# Side-chain edits in a minibinder against a Kocuria polyketide cyclase

The target was a polyketide cyclase from Kocuria, possibly a single domain of the protein. The site spanned a helical stretch, several strands and their neighboring loops, and the binder was a 68-residue helical miniprotein. All structures and binding effects here were computed, and none was checked by experiment.

Target sequence: MSVVDVQKNLDVAQLTLVAELDAPVTTAWNLYANQQFVEKWWGPPRYPATFTNHDLTPGATVNYFMTGPDGEKYHGLWQVQEVTPEREIHFTDRFADSHGQVDAALPASDVVVAFEALDGNRSRITTVTTITSREDLEEVLKMGAEEGTVQAMNQMDALLESAA

Starting binder: SEEERTFRRAAIRVLYRAMYQGASILELFREISQDPELSPDQKTRLKKIVLRYLNLDGGAARELERAR

Structure prediction before any mutation:
Amino acid sequence: MSVVDVQKNLDVAQLTLVAELDAPVTTAWNLYANQQFVEKWWGPPRYPATFTNHDLTPGATVNYFMTGPDGEKYHGLWQVQEVTPEREIHFTDRFADSHGQVDAALPASDVVVAFEALDGNRSRITTVTTITSREDLEEVLKMGAEEGTVQAMNQMDALLESAA
Amino acid sequence: SEEERTFRRAAIRVLYRAMYQGASILELFREISQDPELSPDQKTRLKKIVLRYLNLDGGAARELERAR
């Protein structure tokens, strides 16, 4: 998997990441659509994700938590908006408590993931993340969101290698 | 308001410290307590968010118990 483009559009509080895989689009799709796969890469390194449900249907809420090295749990959820198999997933990612409650004062991310088949049994993933505001995006970038993206991609690569 | 923006920036910092940099509960509480931009009420609220919304309950309880 290689990053072919990164765009930061501060005026609309957006990050766009374009990655290309030496794998078919069905494999790229399964990074999100296969619960066992998403559990291995969604959390930061050594923070494995557990999805308590993984219902990728429009209008569903997907609940998850990440478990830290000391057993601490970080709950989150996806509010699923649109799903077109092997083409697109659109969801809002939010922080949650253990009862699935969210706080509007905490940041949220609007995420559109697009999947494309390419020639030669390859595929492309385009991820567009929109943050609440320009100021919030600027803070996220200061805290190393680009490094977090690299970590997620390395975990996806390790997963794809072990599955092959 | 400026107060709301200050709180949101601090919340972003805490969340990313935990998620990307592996900050412990003790480190997070220390950083919140020492943040010069936060009011006392904002510090209290953010610590509650760490315990409740980031679900550090098990880890937080053990850290606080060790510190006693």

Edits always refer to binder residues. Each variant was made from, and compared with, the baseline, meaning the best design up to that point.

## The faces of binder helices 1 and 3

Met19Asn + Ile49Tyr was predicted to bind worse than the starting design. Met19 had rested on target Phe95, and Ile49 on target Leu106. The variant had no reliable placement, but a polar amide and a bulky ring may have suited these nonpolar contacts poorly.

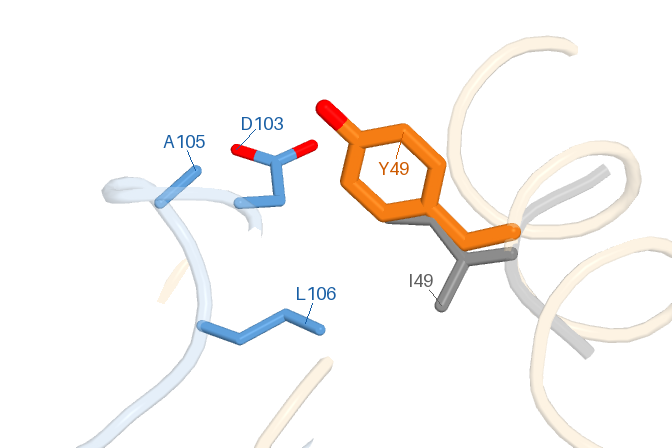
Ile49Tyr overlaid on the earlier pose near target Asp103, Ala105 and Leu106, with the old side chain gray, the new one orange and target residues blue. The close-ups each come from a single predicted structure, whose polar contacts are dashed; the text counts only contacts that most of the models share.

Arg5Phe + Phe7Met + Arg17Met was inferior by the score. Arg5 had only grazed target Glu135, while Phe7 and Arg17 lay against target Ala105 and Met143. The new binding geometry was uncertain, leaving the cause open.

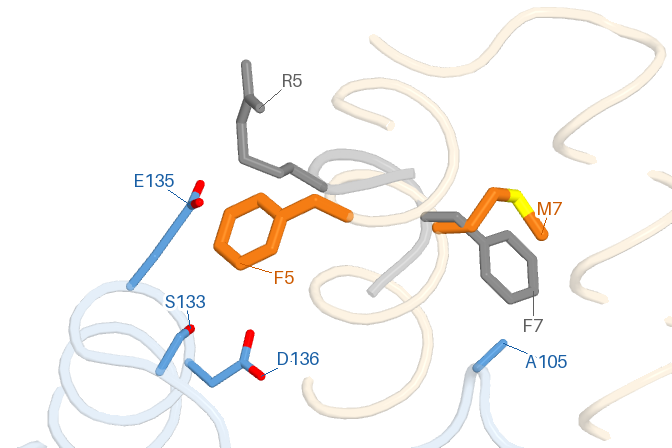
Phe7Met and Arg5Phe overlaid on the earlier pose near target Ala105, Glu135 and Asp136.

Arg5His + Ala11Glu + Tyr16Phe + Arg17Asn was predicted to bind worse, with no dependable pose. Ala11 had sat at the edge of target Leu106, and Tyr16 on target Val140 and Met143. Adding a carboxylate near an already acidic surface may have been unfavorable.

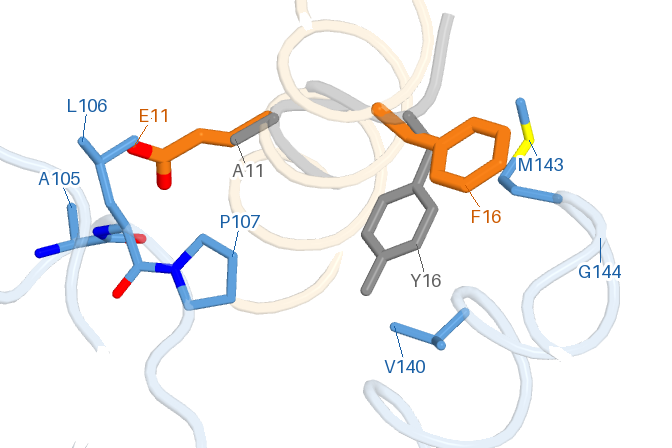
Tyr16Phe and Ala11Glu overlaid on the earlier pose near target Leu106, Val140 and Met143.

For Arg8Asp + Arg13Lys + Ala23Gly + Tyr53Phe, the prediction was weaker binding and an unresolved pose. Arg8 and Arg13 had formed salt bridges with target Asp136 and Glu139, and Tyr53 had covered target Ala96, Asp97, Asp103 and Leu106. Charge reversal opposite Asp136 was a plausible culprit, though not isolated.

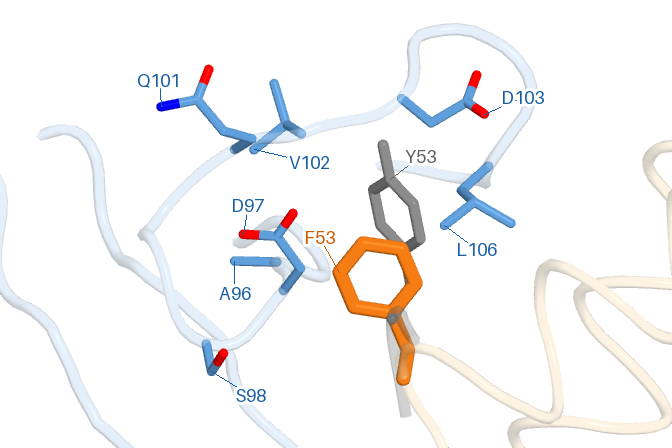
Tyr53Phe overlaid on the earlier pose near target Ala96, Asp97, Asp103 and Leu106.

Arg17Tyr + Tyr20Leu + Gly22Met + Arg62Asn was inferior by the score. It replaced side chains that had touched target Met143 and Pro44, along with Arg62, which hydrogen-bonded to the target's Asp70 backbone. Without a trustworthy pose, the effects could not be separated.

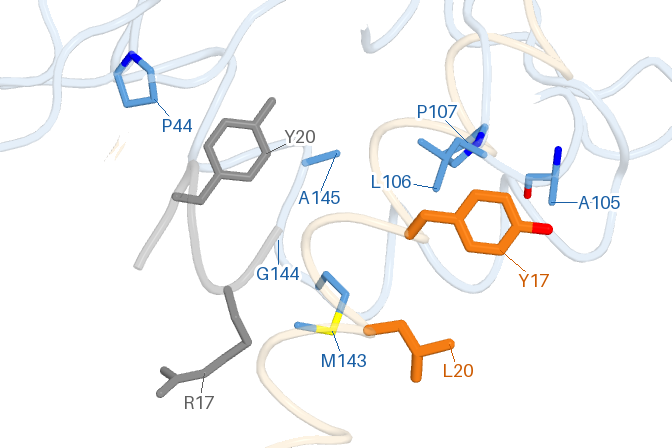
Tyr20Leu and Arg17Tyr overlaid on the earlier pose near target Pro44 and Met143.

Tyr16Phe + Tyr20Phe was about level by the score. Both rings remained available for packing on target Val140, Met143 and Pro44, so the hydroxyls perhaps mattered little at this stage. The pose was uncertain, however, and the starting design remained the baseline.

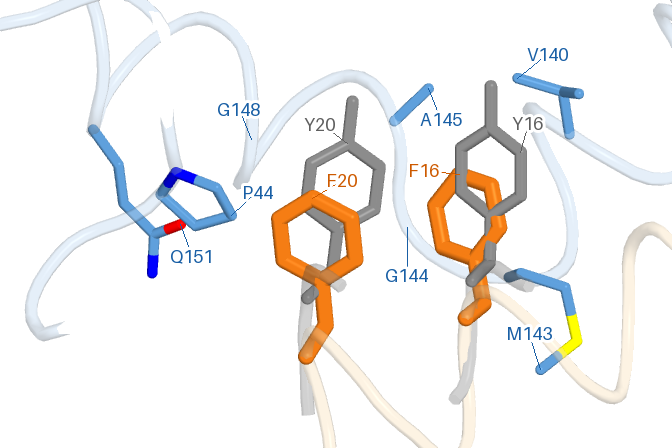
Tyr16Phe and Tyr20Phe near target Pro44, Val140 and Met143.

## The target's strand edge and Leu106 loop

Asn55Asp was predicted to bind better and became the baseline. This loop residue went from packing on target Lys73 to merely brushing it, while binder Leu15 gained target Leu106, and Tyr16 gained target Phe95 and Ala145. A negative charge near the lysine may have helped seat the binder, although no salt bridge appeared.

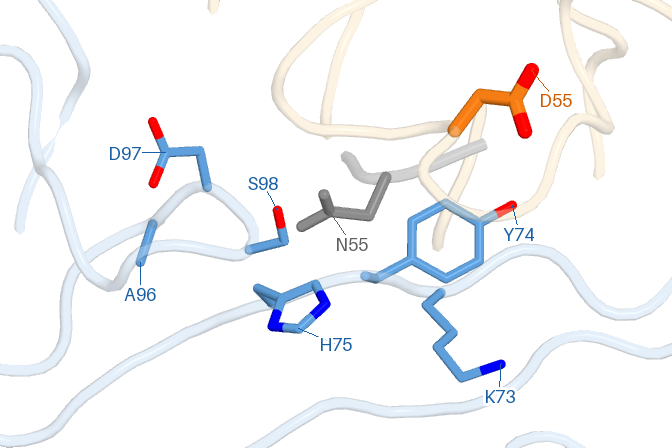
Asn55Asp beside target Lys73, Tyr74 and His75.

Ala11Arg + Asp57Ala was superior by the score and was carried forward. Arg11 reached farther than alanine, packing on target Leu106 and hydrogen-bonding to the target's Ala105 backbone. Ala57 touched target Gly71, where aspartate had made no steady contact. The backbones of binder residues 23, 25 and 55 gained hydrogen bonds to target Tyr74, Glu72 and Lys73, respectively, perhaps offsetting packing lost by binder Phe7 and Arg8.

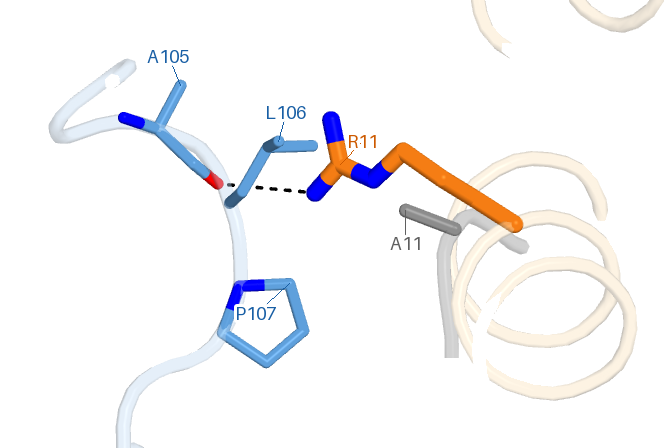
Ala11Arg beside target Ala105, Leu106 and Pro107.

Leu15Phe + Arg17Leu + Ala23Ser was predicted to bind worse. Phe15 kept target Phe95 and Leu106, and Leu17 kept target Met143, but position 23 lost its backbone hydrogen bond to target Tyr74. Helix 1 also lost packing on target Glu135, Val140 and Ala145. Those losses apparently outweighed the gains, including a salt bridge from binder Arg8 to target Asp136.

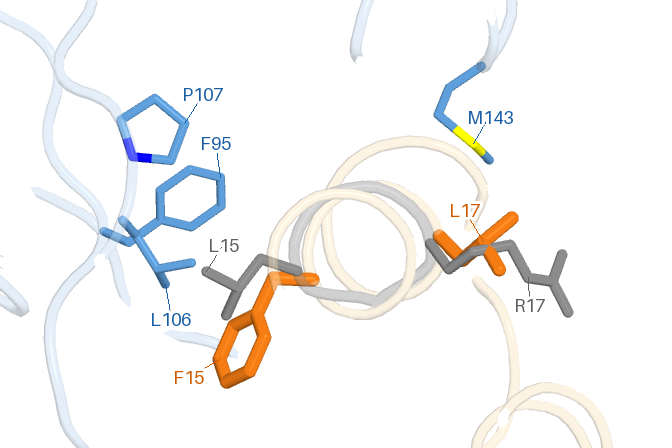
Leu15Phe and Arg17Leu against target Phe95, Leu106 and Met143.

With Ala18Gly + Ile49Ala + Tyr53Val, predicted binding improved, giving a new baseline. Gly18 largely withdrew from target Tyr74, and position 49 had no steady contact before or after. Val53 kept only target Asp97 of the tyrosine's partners. Smaller side chains may have let the helices settle differently, since binder Arg8 and Arg11 gained salt bridges to target Asp136 and Asp103.

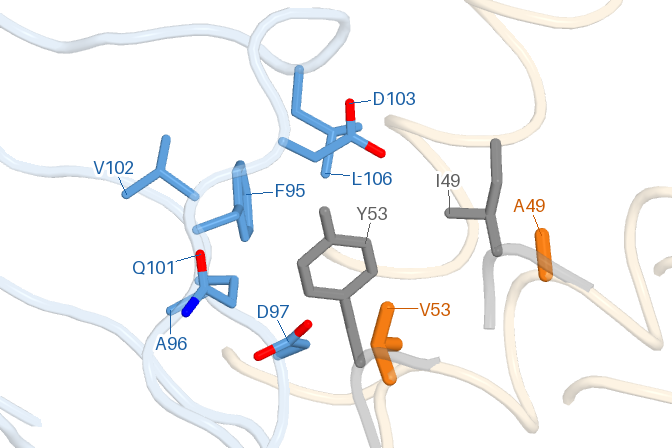
Tyr53Val and Ile49Ala near target Phe95, Asp97 and Leu106.

## The turn after helix 1 and the target's Asp97 loop

Gly18Val + Gly22Ser + Ser24Ala was far inferior by the score and could not be placed reliably. The original residues had lightly touched target Tyr74, Tyr47 and the stretch from Pro69 to Glu72. Branched valine may have crowded the interface, or losing Gly22 may have strained the turn.

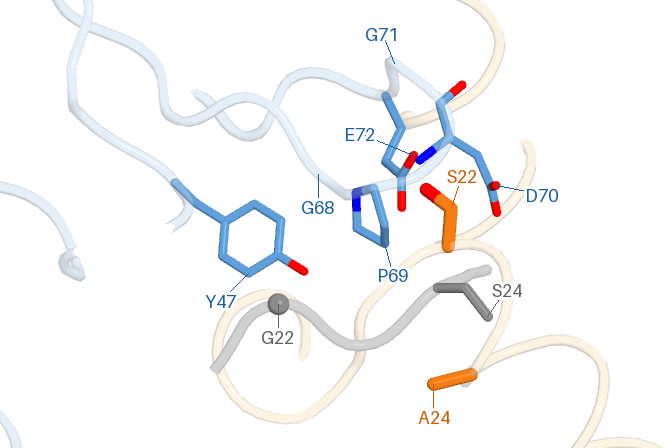
Ser24Ala and Gly22Ser overlaid on the earlier pose near target Tyr47, Pro69, Asp70 and Glu72.

Arg11Ala + Ile25Pro + Ser39Thr was predicted to bind better and was kept. Returning to Ala11 removed the salt bridge to target Asp103, Pro25 loosened contact with target Glu72, and position 39 stayed off the interface. Meanwhile, binder Phe7 regained target Ala105, and Arg8 packed on target Pro107 and Thr132. Arg11 was thus dispensable here, and proline may have steadied the start of helix 2.

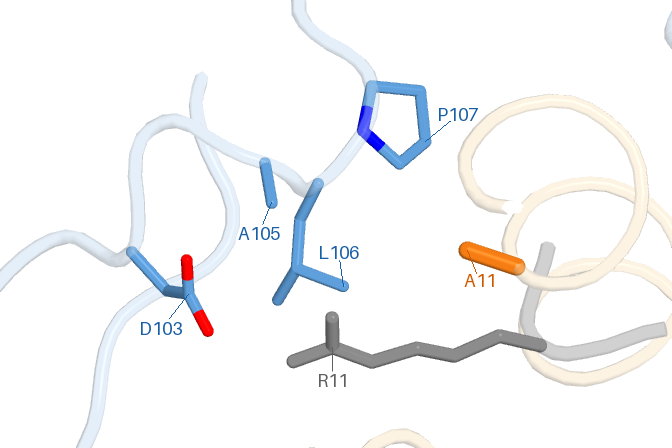
Arg11Ala near target Asp103, Leu106 and Pro107.

Met19Ile + Arg52Asn + Asp55Gly was predicted to bind far worse, with no credible pose. Met19 had contacted target Met66, Tyr74 and Phe95, Arg52 had paired with target Asp97, and Asp55 had hydrogen-bonded to target His75. The edits removed two charged side chains and added loop flexibility, but this variant alone could not show which mattered.

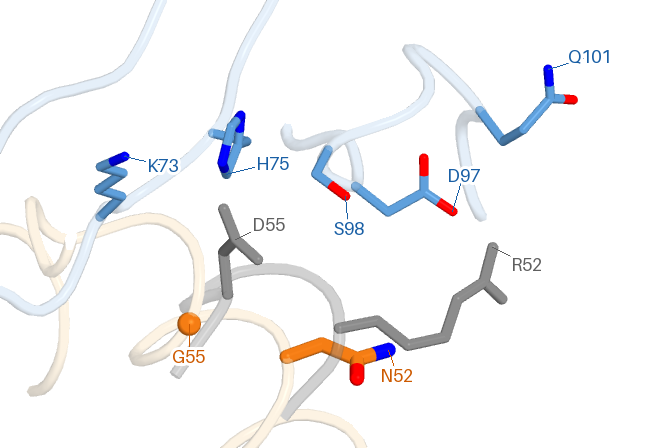
Arg52Asn and Asp55Gly overlaid on the earlier pose near target His75 and Asp97.

## The surface around target Pro44 and Phe95

Tyr20Asp + Arg45Met was far inferior by the score, and its placement was unresolved. Tyr20 had spread over target Pro44, Gly144, Ala145 and Gly148, whereas Arg45 only skimmed target Asp103 and Ala105. A short, charged side chain probably could not replace the ring on that uncharged surface.

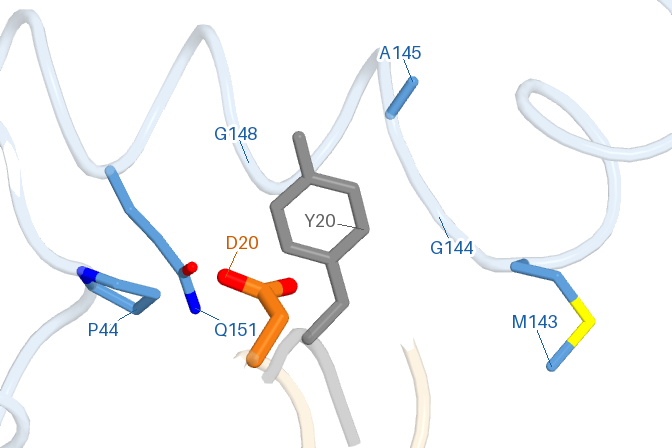
Tyr20Asp overlaid on the earlier pose near target Pro44, Gly144, Ala145 and Gly148.

Predicted binding was also far worse for Tyr20Phe + Ser24Thr + Arg52Asn + Glu63Ala, which lacked a convincing pose. Phe20 kept the ring, Ser24 had scarcely met target Asp70, and Glu63 had no steady partner. Arg52's salt bridge to target Asp97 was the obvious casualty, but Tyr20's hydroxyl might also have mattered more than it had earlier.

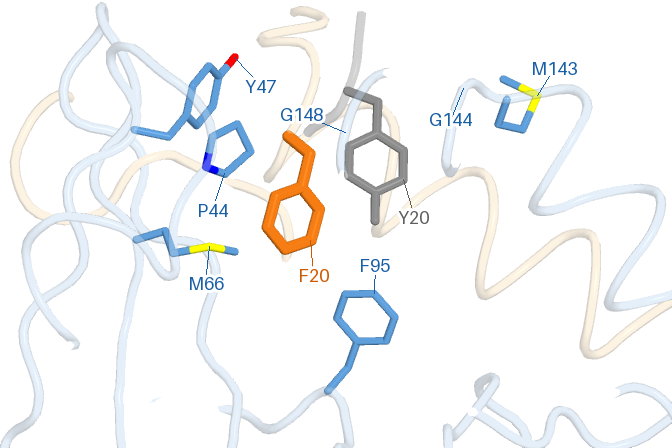
Tyr20Phe overlaid on the earlier pose near target Pro44, Met143 and Gly144.

Leu15Ile + Ala49Asn was far inferior by the score. Ile15 kept target Phe95 and added Leu106, while position 49 remained peripheral. However, binder Phe7 lost target Ala105, and Arg8 lost its packing on target Pro107 and Thr132. Branching near the backbone may have shifted helix 1, though the contacts hardly explained so large a drop.

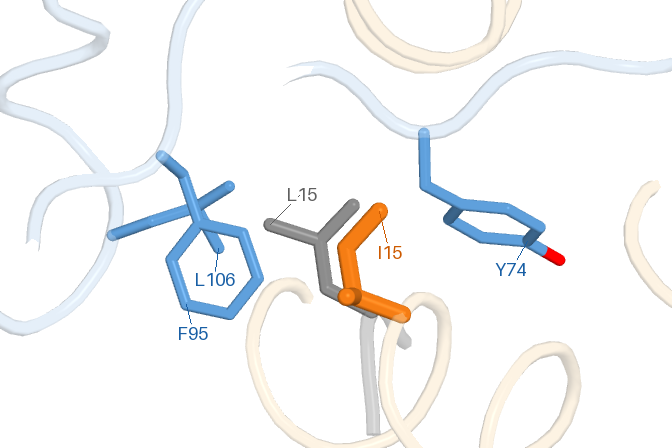
Leu15Ile beside target Tyr74, Phe95 and Leu106.

Leu15Val + Leu54His was predicted to bind far worse and yielded no reliable complex. Leu15 had rested on target Phe95. Leu54 had packed on target Glu72 and Tyr74 while its backbone hydrogen-bonded to that of target Lys73. Shorter valine and more polar histidine may have weakened the packing at both places.

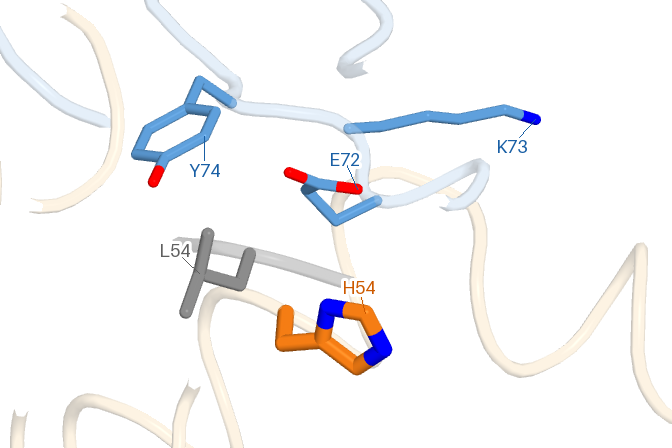
Leu54His overlaid on the earlier pose beside target Glu72, Lys73 and Tyr74.

Met19Ile + Glu31Gln + Asp41Ala + Arg52Asn was superior by the score and became the baseline. Ile19 kept methionine's partners and added target Pro44, and binder Leu15 regained target Leu106. Asn52 gave up the salt bridge to target Asp97, which was therefore not essential. Positions 31 and 41 made no steady contact, although removing their charges may have eased repulsion from the acidic target. Since Ile19 and Asn52 were tolerated here, Asp55Gly became the likeliest cause of the earlier drop when all three were combined.

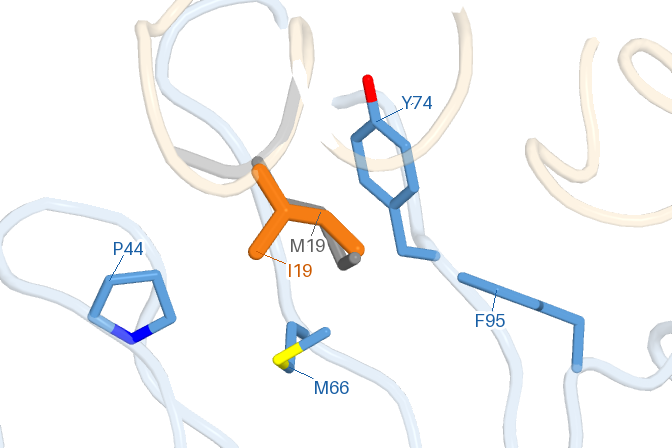
Met19Ile among target Pro44, Met66, Tyr74 and Phe95.

Ile19Leu + Arg68Ser was predicted to bind better and was retained. Leu19 added target Tyr47 to isoleucine's four partners, while binder Tyr20 lost target Gly148. Position 68 made no steady contact either way, so leucine's fit in the pocket was the more plausible, though unisolated, explanation.

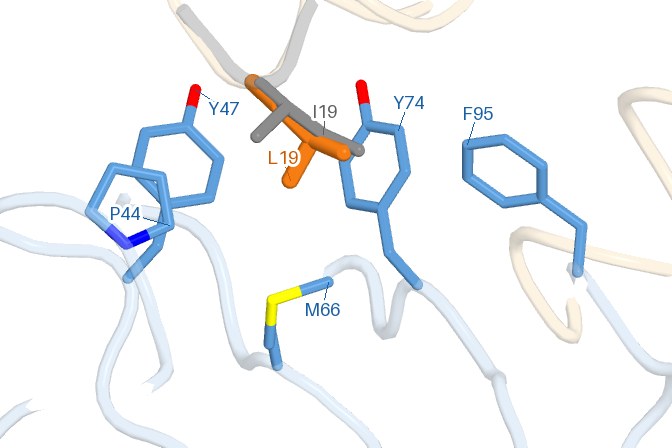
Ile19Leu among target Pro44, Tyr47, Met66, Tyr74 and Phe95.

## The complete interface

That variant was the best overall, predicted to bind far better than the start and with a confidently modeled interface.

Final binder: SEEERTFRRAAIRVLYRGLYQGASPLELFRQISQDPELTPAQKTRLKKAVLNVLDLAGGAARELERAS

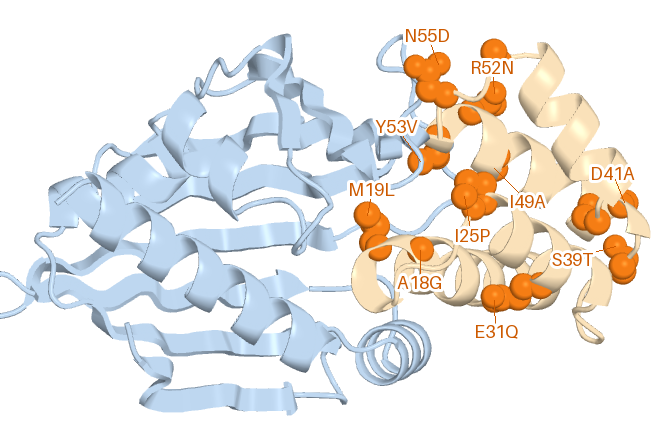
The final complex, with the target pale blue, the binder pale orange and side chains differing from the start as orange spheres.

The predictions favored a nonpolar center on helix 1: Leu19 in the target's Pro44, Tyr47, Met66, Tyr74 and Phe95 pocket, and Leu15 on target Phe95 and Leu106. Binder Ile12, Tyr16 and Tyr20 extended that packing along the target's Val140 to Ala145 stretch. Beside it, Arg8 and Arg13 supplied positive charges for target Asp136 and Glu139.

At the strand edge, the models favored nonpolar Val53 and Leu54, whose backbones hydrogen-bonded to target His75 and Lys73, followed by Asp55 bonding to His75. Small residues at binder positions 18 and 49 accompanied improvement, while salt bridges from positions 11 and 52 were optional.

The changes to avoid, with the caveat that each came alongside other edits, were aspartate at 8 or 20, asparagine at 19, replacing Leu15 or Leu54, adding bulk at 18 or 22, and glycine at 55.